# Mutating a minibinder against a Chlorobium DUF2914 domain-containing protein

Target: MAIQFLCLAPIQRAFCANLTIDTPADGASVSWRPIVKGTVDGASTVWVIVHALEKSEYWVQPKVTARKSGQWQIKAYVGNSTPTANIRDFEIKAIANPTETIAEGQVLEVWPVGQLNSKVIKVIRNKQN

Starting binder: MKKKKISKELREELVALIRRGIKEGKYALQVAAELKKKYGDIVSSESIEDLVYDTYESYYENNQ

Backbone model:
């Protein structure tokens, strides 16, 4: 075989640390306090960040401790207790091992960066509880 | 786990602080974070979250 099939060997060998949001699904409709679930490999603490698309505000959620299995979950805050007509689209991202110190309830101006980063998902805040 | 229920007096103090946060235009996450910082040694995070949820929900029911 003249050329490795750009092969999977390095990938097979080095399972890179991974961080995913498993629930809610991208595009899902959510309430004020949805359960956000995910998985992490390579860290025991996860930070969830919620961003309202019309704002430059990135809201640090309560710190999450992952189980030994790597599963984690948190009841996040998506907006306030009553939805507003102007703020319905939100993004959610998870990070681990942040490069800067962050704290629960902090409002950032940009997505924070971690050594582990999930994909960003988009959710839509419904009007129901 | 030993805990015990929040005293009536402490609960009333926490609710008053939450209502102040609502009147100041703070979001529930911010109020909860502040209360956890101040009272986290004597009130569980879950109890604080529950009080914040109930107080915010109750406040806006009266504004419908």
């Amino acid at each position: 075989m003249a050329i490795q099939f750009l092969c999977l060997a390095p990938i097979q060998r080095a399972f890179c640390a991974n961080l995913t949001i498993d629930t809610p699904a991208d595009g899902a409709s959510v309430s004020w306090r949805p359960i956000v679930k995910g998985t992490v490999d390579g860290a025991s603490t996860v930070w969830v960040i919620v961003h309202a698309l019309e704002k430059s505000e990135y809201w640090v959620q309560p710190k999450v401790t992952a189980r030994k299995s790597g599963q984690w979950q948190i009841k996040a805050y998506v907006g306030n207790s009553t939805p507003t007509a102007n703020i319905r689209d939100f993004e959610i991202k998870a990070i681990a091992n942040p490069t800067e110190t962050i704290a629960e309830g902090q409002v950032l101006e940009v997505w924070p960066v971690g050594q582990l980063n999930s994909k960003v998902i988009k959710v839509i805040r419904n009007k129901q509880n | 786990m030993k805990k015990k229920k929040i005293s009536k007096e402490l609960r009333e103090e926490l609710v008053a602080l939450i209502r102040r946060g609502i009147k100041e235009g703070k979001y529930a996450l911010q109020v909860a974070a502040e209360l956890k910082k101040k009272y986290g040694d004597i009130v569980s995070s879950e109890s604080i979250e529950d009080l914040v949820y109930d107080t915010y929900e109750s406040y806006y029911e009266n504004n419908q």

All structures and binding effects here are computed predictions, not laboratory measurements.

## p.Tyr53Gln

Does p.Tyr53Gln cost us anything in binding? No, it brings a large predicted gain and becomes the current lead.

In the binder's third helix, Tyr53 lies against target Trp32 and Arg33. Glutamine keeps that packing and hydrogen-bonds to target Arg33 and Lys75. Its flexible, neutral amide probably suits these positive groups better than a bulky ring, outweighing binder Glu49's lost packing on target Tyr77.

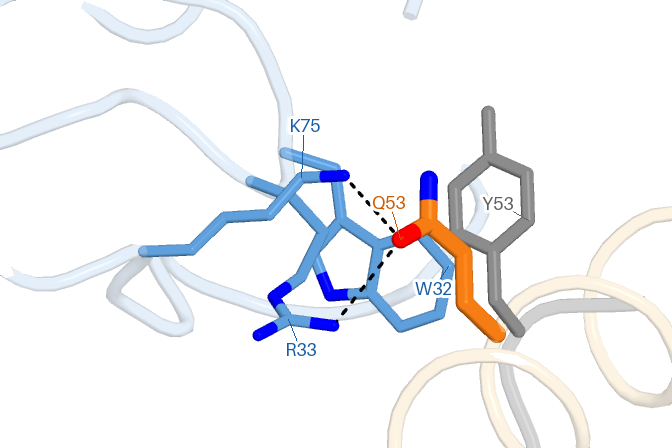
p.Tyr53Gln (old side chain gray, new orange) with target Trp32, Arg33 and Lys75 (blue). Dashes in these pictures mark polar contacts in a single prediction; the text goes by what most predictions agree on, which may be fewer bonds.

## p.Tyr27Met, p.Glu49Asp and p.Gln64Asn

Briefly: what do p.Tyr27Met, p.Glu49Asp and p.Gln64Asn do to binding? They are predicted to improve it, and all are carried into the current lead.

Met27, in a binder loop, inherits tyrosine's packing on target Trp59 and Asn80. In the third helix, the shorter Asp49 exchanges a salt bridge to target Arg33 for packing and hydrogen bonding with target Tyr77. Binder residue 64 stays off the interface. Elsewhere, binder Glu57 gains a hydrogen bond to target Trp32, while binder Tyr56 leaves target Ser81. No single mutation can take the credit.

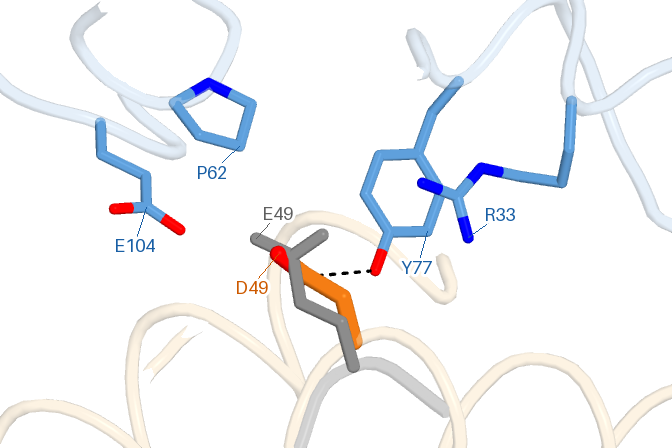
p.Glu49Asp with target Arg33, Pro62, Tyr77 and Glu104.

## p.Lys8Pro, p.Leu10Met and p.Asn63His

Claim: the variant with p.Lys8Pro, p.Leu10Met and p.Asn63His binds better than the current lead. Agree or disagree? Disagree; it is predicted to be about equal, and the lead stays.

These positions, in the binder's first and third helices, have no lasting target contact before or after, which probably explains the tie.

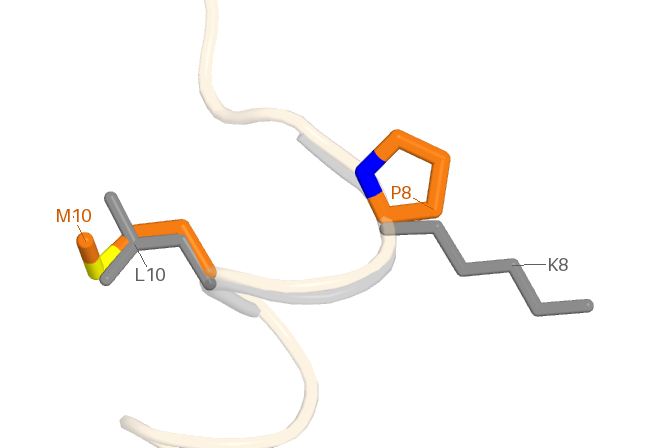
p.Lys8Pro and p.Leu10Met, with no target residue near enough to draw.

## p.Met27Ser, p.Gln30Asn and p.Gln53Leu

Is the variant with p.Met27Ser, p.Gln30Asn and p.Gln53Leu predicted to be the better binder? No, it is predicted to be far worse, and is dropped.

No reliable binding position emerges, so only the old contacts can guide us. Serine and asparagine shorten side chains that rested on target Trp59, and leucine cannot supply Gln53's hydrogen bonds to target Arg33 and Lys75. Any of these changes could contribute.

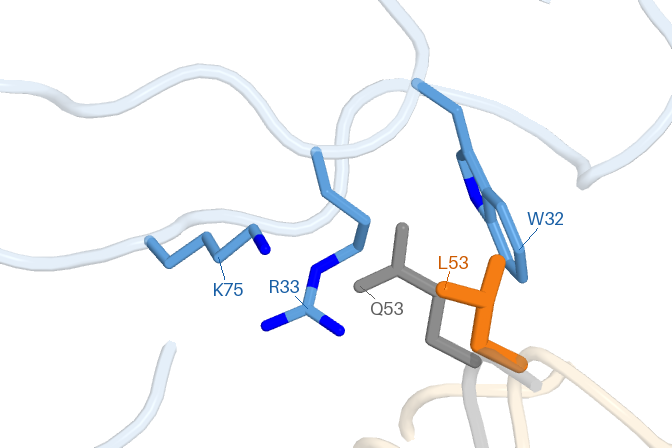
p.Gln53Leu with target Trp32, Arg33 and Lys75.

## p.Asp49Arg

What does p.Asp49Arg mean for target engagement? Engagement is predicted to be much weaker, so Asp49 stays.

Arginine replaces a like-charge encounter with target Glu104 by a salt bridge, and packs on target Pro62 and Tyr77. However, the hydrogen bond to Tyr77 disappears, binder Leu29 loses target Gln61 and Pro62, and binder Lys36 stops packing on Glu104. The long side chain may crowd its neighbours, costing more than the charge pairing returns.

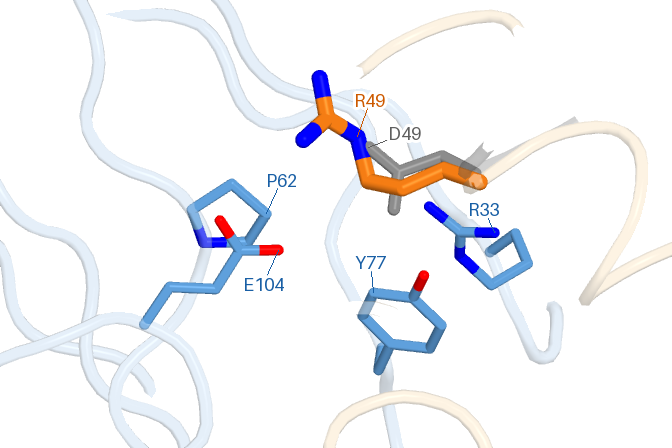
p.Asp49Arg with target Arg33, Pro62, Tyr77 and Glu104.

## p.Ala33Leu, p.Lys36Gly and p.Tyr56Phe

Do p.Ala33Leu, p.Lys36Gly and p.Tyr56Phe cost us any binding? Yes, the predicted loss is large, and the current lead stands.

In the binder's second helix, Leu33 still touches target Glu104, but Gly36 forfeits lysine's packing and salt bridge there. Phe56 keeps tyrosine's contact with target Trp32. Binder Leu29 leaves target Trp59, and binder Asp49 trades packing on target Tyr77 for a salt bridge to target Arg33. Losing lysine for helix-loosening glycine is a plausible cause, though it is not tested alone.

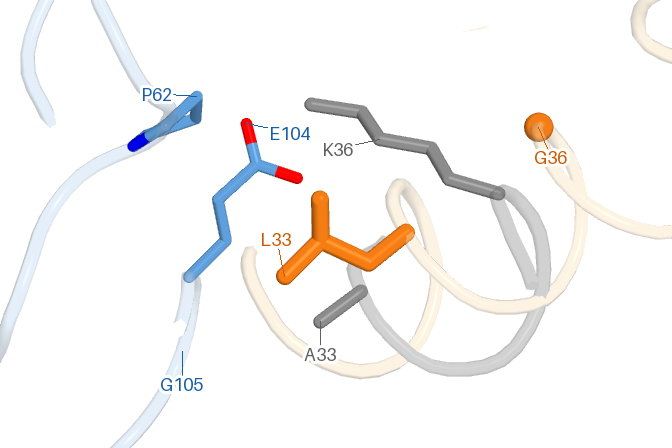
p.Ala33Leu and p.Lys36Gly with target Pro62, Glu104 and Gly105.

## p.Tyr60Asp

In short, how does p.Tyr60Asp affect binding? No real effect is predicted, and it is not adopted.

Late in the binder's third helix, tyrosine's packing on target Thr82 gives way to hydrogen bonds with Ser81 and Thr82, including the latter's backbone. Binder Met27, Ala28 and Tyr56 also gain contacts along this target loop, at Gly79 or Asn80. The new bonds may merely replace bonds to water.

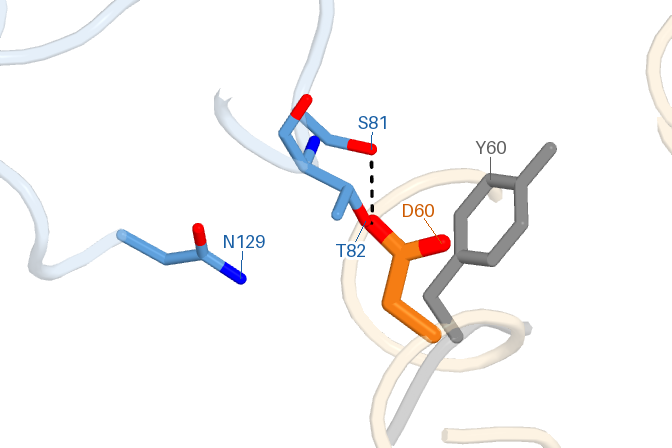
p.Tyr60Asp with target Ser81, Thr82 and Asn129.

## p.Ala28Gly

Claim: the p.Ala28Gly variant outperforms the current lead. Agree or disagree? Disagree; predicted binding is about equal, so alanine remains.

In the binder's second helix, Ala28 nestles against target Trp32 and Tyr77, which glycine only grazes. Binder Glu57 loses its hydrogen bond to Trp32, while binder Tyr56 regains target Ser81. Alanine's methyl group appears dispensable.

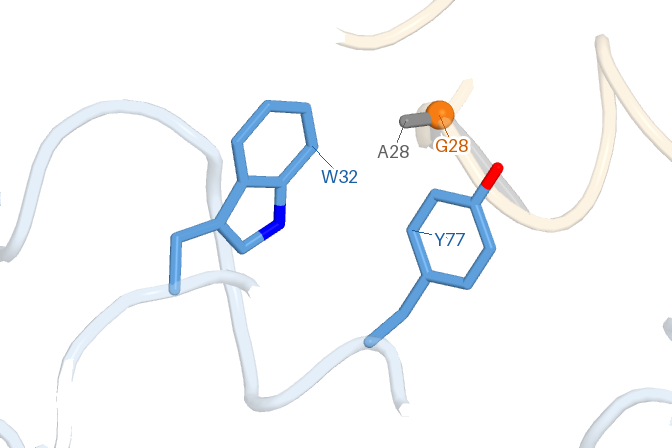
p.Ala28Gly with target Trp32 and Tyr77.

## p.Arg19Glu, p.Gln30Pro and p.Tyr56Phe

Is the variant with p.Arg19Glu, p.Gln30Pro and p.Tyr56Phe the better binder? No, it is predicted to be comparable, and the current lead is kept.

Position 19, in the binder's first helix, stays clear of the target. Pro30 lies on target Trp59 as glutamine did, and proline is often tolerated near a helix's start. Phe56 keeps target Trp32 and adds Asn80, suggesting that tyrosine's hydroxyl is unnecessary.

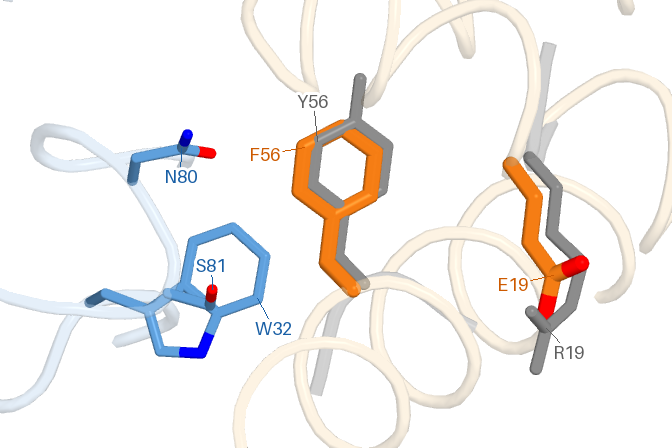
p.Tyr56Phe and p.Arg19Glu with target Trp32, Asn80 and Ser81.

## p.Leu29Met, p.Gln53Lys and p.Glu57Met

How should p.Leu29Met, p.Gln53Lys and p.Glu57Met change target engagement? Much weaker engagement is predicted, and none is retained.

Met29 keeps most of leucine's contacts but loses target Pro62. Lys53 gives up glutamine's hydrogen bonds and brings a positive charge near target Lys75. Met57 still touches target Trp32 but loses the hydrogen bond, while binder Tyr56 picks up target Ser81. Repulsion and lost hydrogen bonds are likely contributors, though their shares cannot be separated.

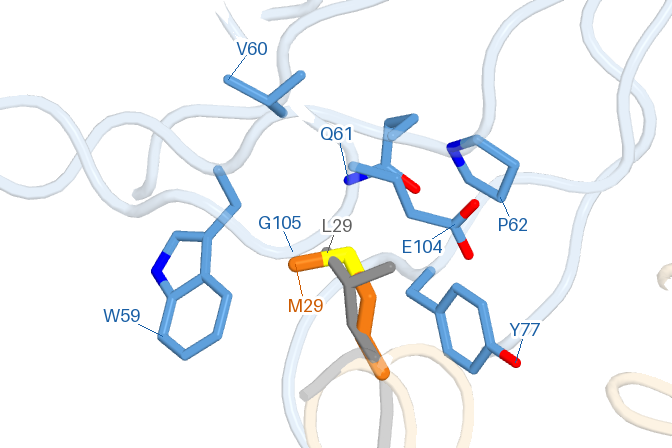
p.Leu29Met with target Trp59, Gln61, Pro62, Tyr77 and Gly105.

## p.Ile42Leu

Does p.Ile42Leu cost us anything? No, predicted binding holds, and the current lead is unchanged.

This binder loop position makes no persistent target contact with either of these similar hydrophobic side chains.

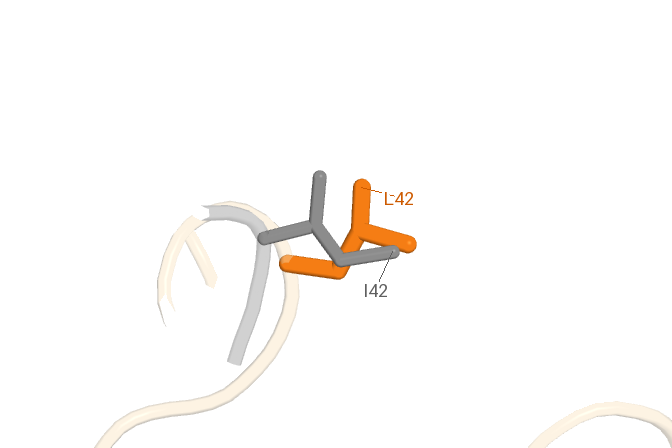
p.Ile42Leu, with no target residue near enough to draw.

## p.Ala28Phe, p.Asp49Asn and p.Tyr56Phe

Briefly: what becomes of binding with p.Ala28Phe, p.Asp49Asn and p.Tyr56Phe? It is predicted to be severely impaired, and the variant is discarded.

The binder cannot be placed with confidence. Phenylalanine may be too large for Ala28's space against target Trp32 and Tyr77, and asparagine could alter Asp49's hydrogen bond to Tyr77. Phe56, tolerated in an earlier variant, is a less likely cause.

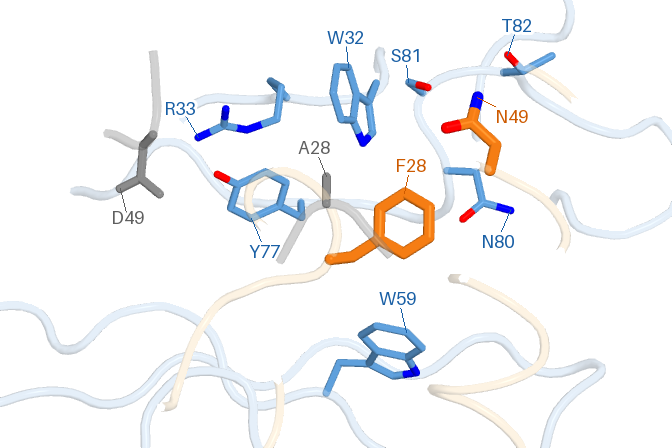
p.Ala28Phe and p.Asp49Asn with target Trp32, Arg33, Trp59 and Tyr77.

## p.Ala33Val, p.Lys36Glu and p.Glu57Arg

Claim: p.Ala33Val, p.Lys36Glu and p.Glu57Arg together beat the current lead. Agree or disagree? Disagree; predicted binding is far worse, so the lead stays.

The modelled complex is too uncertain to read contacts from. Glu36 would face a like charge in lysine's former partner, target Glu104, and Val33 adds branching beside that same residue. Arg57 cannot accept a hydrogen bond from target Trp32 as glutamate can. Each is a possible cause.

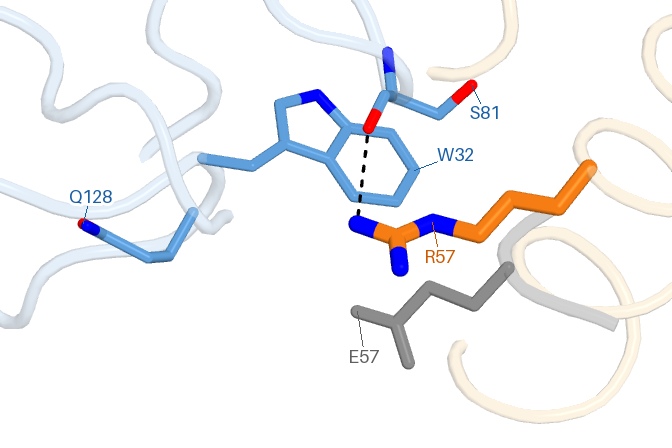
p.Glu57Arg with target Trp32, Ser81 and Gln128.

## p.Met27Ser, p.Ala28Tyr and p.Glu57Gln

Is the variant with p.Met27Ser, p.Ala28Tyr and p.Glu57Gln predicted to bind better? No, it is predicted to bind worse, and is set aside.

The binder docks differently. Ser27 touches target Gly105 instead of Trp59 and Asn80. Tyr28 abandons target Trp32 and Tyr77 for Trp59, Gly105 and Val107, hydrogen-bonding to the backbones of Val60 and Gly105. Gln57 leaves target Trp32 and only brushes the Trp59 region. Again, a ring at position 28 may not fit the original arrangement, although the other mutations could also drive the shift.

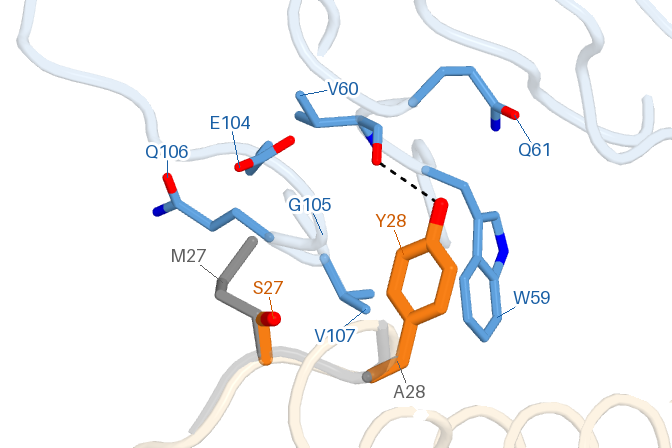
p.Ala28Tyr and p.Met27Ser with target Trp59, Val60, Gly105 and Val107, the earlier binder overlaid on the variant's pose.

## p.Asn63His

What follows from p.Asn63His alone for target engagement? Essentially no change is predicted, so Asn63 stays.

At the end of the binder's third helix, neither side chain holds a contact with the target.

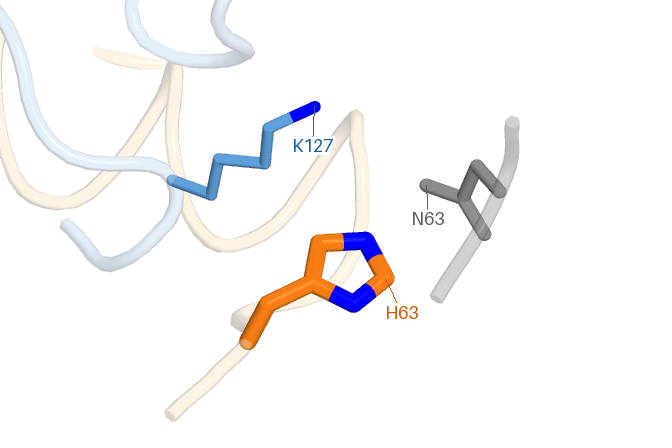
p.Asn63His with target Lys127, the earlier binder overlaid on the variant's pose.

## p.Leu29Ile

Does p.Leu29Ile cost us any binding? No, it is predicted to hold about level, and the current lead keeps leucine.

In the binder's second helix, Leu29 packs among target Trp59, Gln61, Pro62, Tyr77 and Gly105. Isoleucine loses only Pro62, and its similar hydrophobic bulk apparently serves as well.

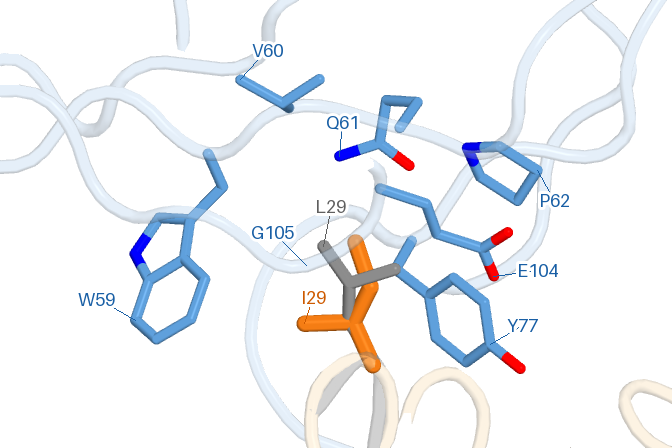
p.Leu29Ile with target Trp59, Gln61, Pro62, Tyr77 and Gly105.

## The resulting design and what the target wants

The best design carries p.Tyr27Met, p.Glu49Asp, p.Tyr53Gln and p.Gln64Asn. It has a confidently modelled interface and is predicted to bind far better than the starting binder.

Final binder: MKKKKISKELREELVALIRRGIKEGKMALQVAAELKKKYGDIVSSESIDDLVQDTYESYYENNN

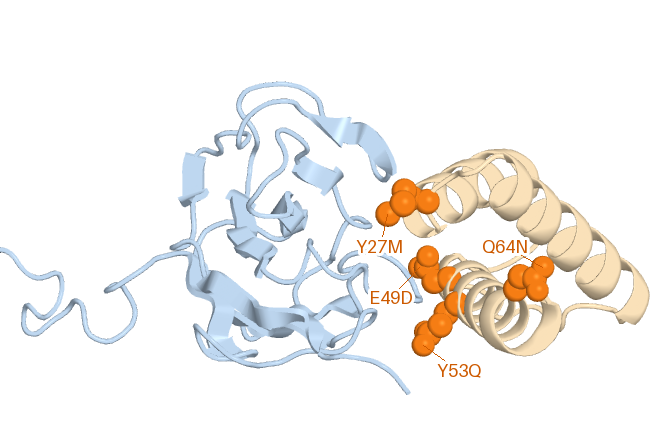
The whole final complex, with the target pale blue, the binder pale orange and side chains that differ from the start as orange spheres.

The predictions favor a binder that covers target Trp59 and Tyr77 with Met27, a small residue at 28 and leucine or isoleucine at 29. Its third helix does best with Gln53 hydrogen-bonding to target Arg33 and Lys75, the clearest single gain, and the short Asp49 against target Tyr77. Binder Lys36 paired with target Glu104, Ala33 beside it, and an aromatic residue at 56 plus Glu57 against target Trp32 all look worth keeping, though they change only in combinations. Binder positions 30 and 60 allow some variety, and mutations away from the interface show no benefit on their own.

The predictions argue against arginine at binder position 49, despite its salt bridge. More tentatively, since the evidence comes from combined mutations, they disfavor rings at 28, serine at 27, leucine or lysine at 53, and removing or reversing the charge at 36.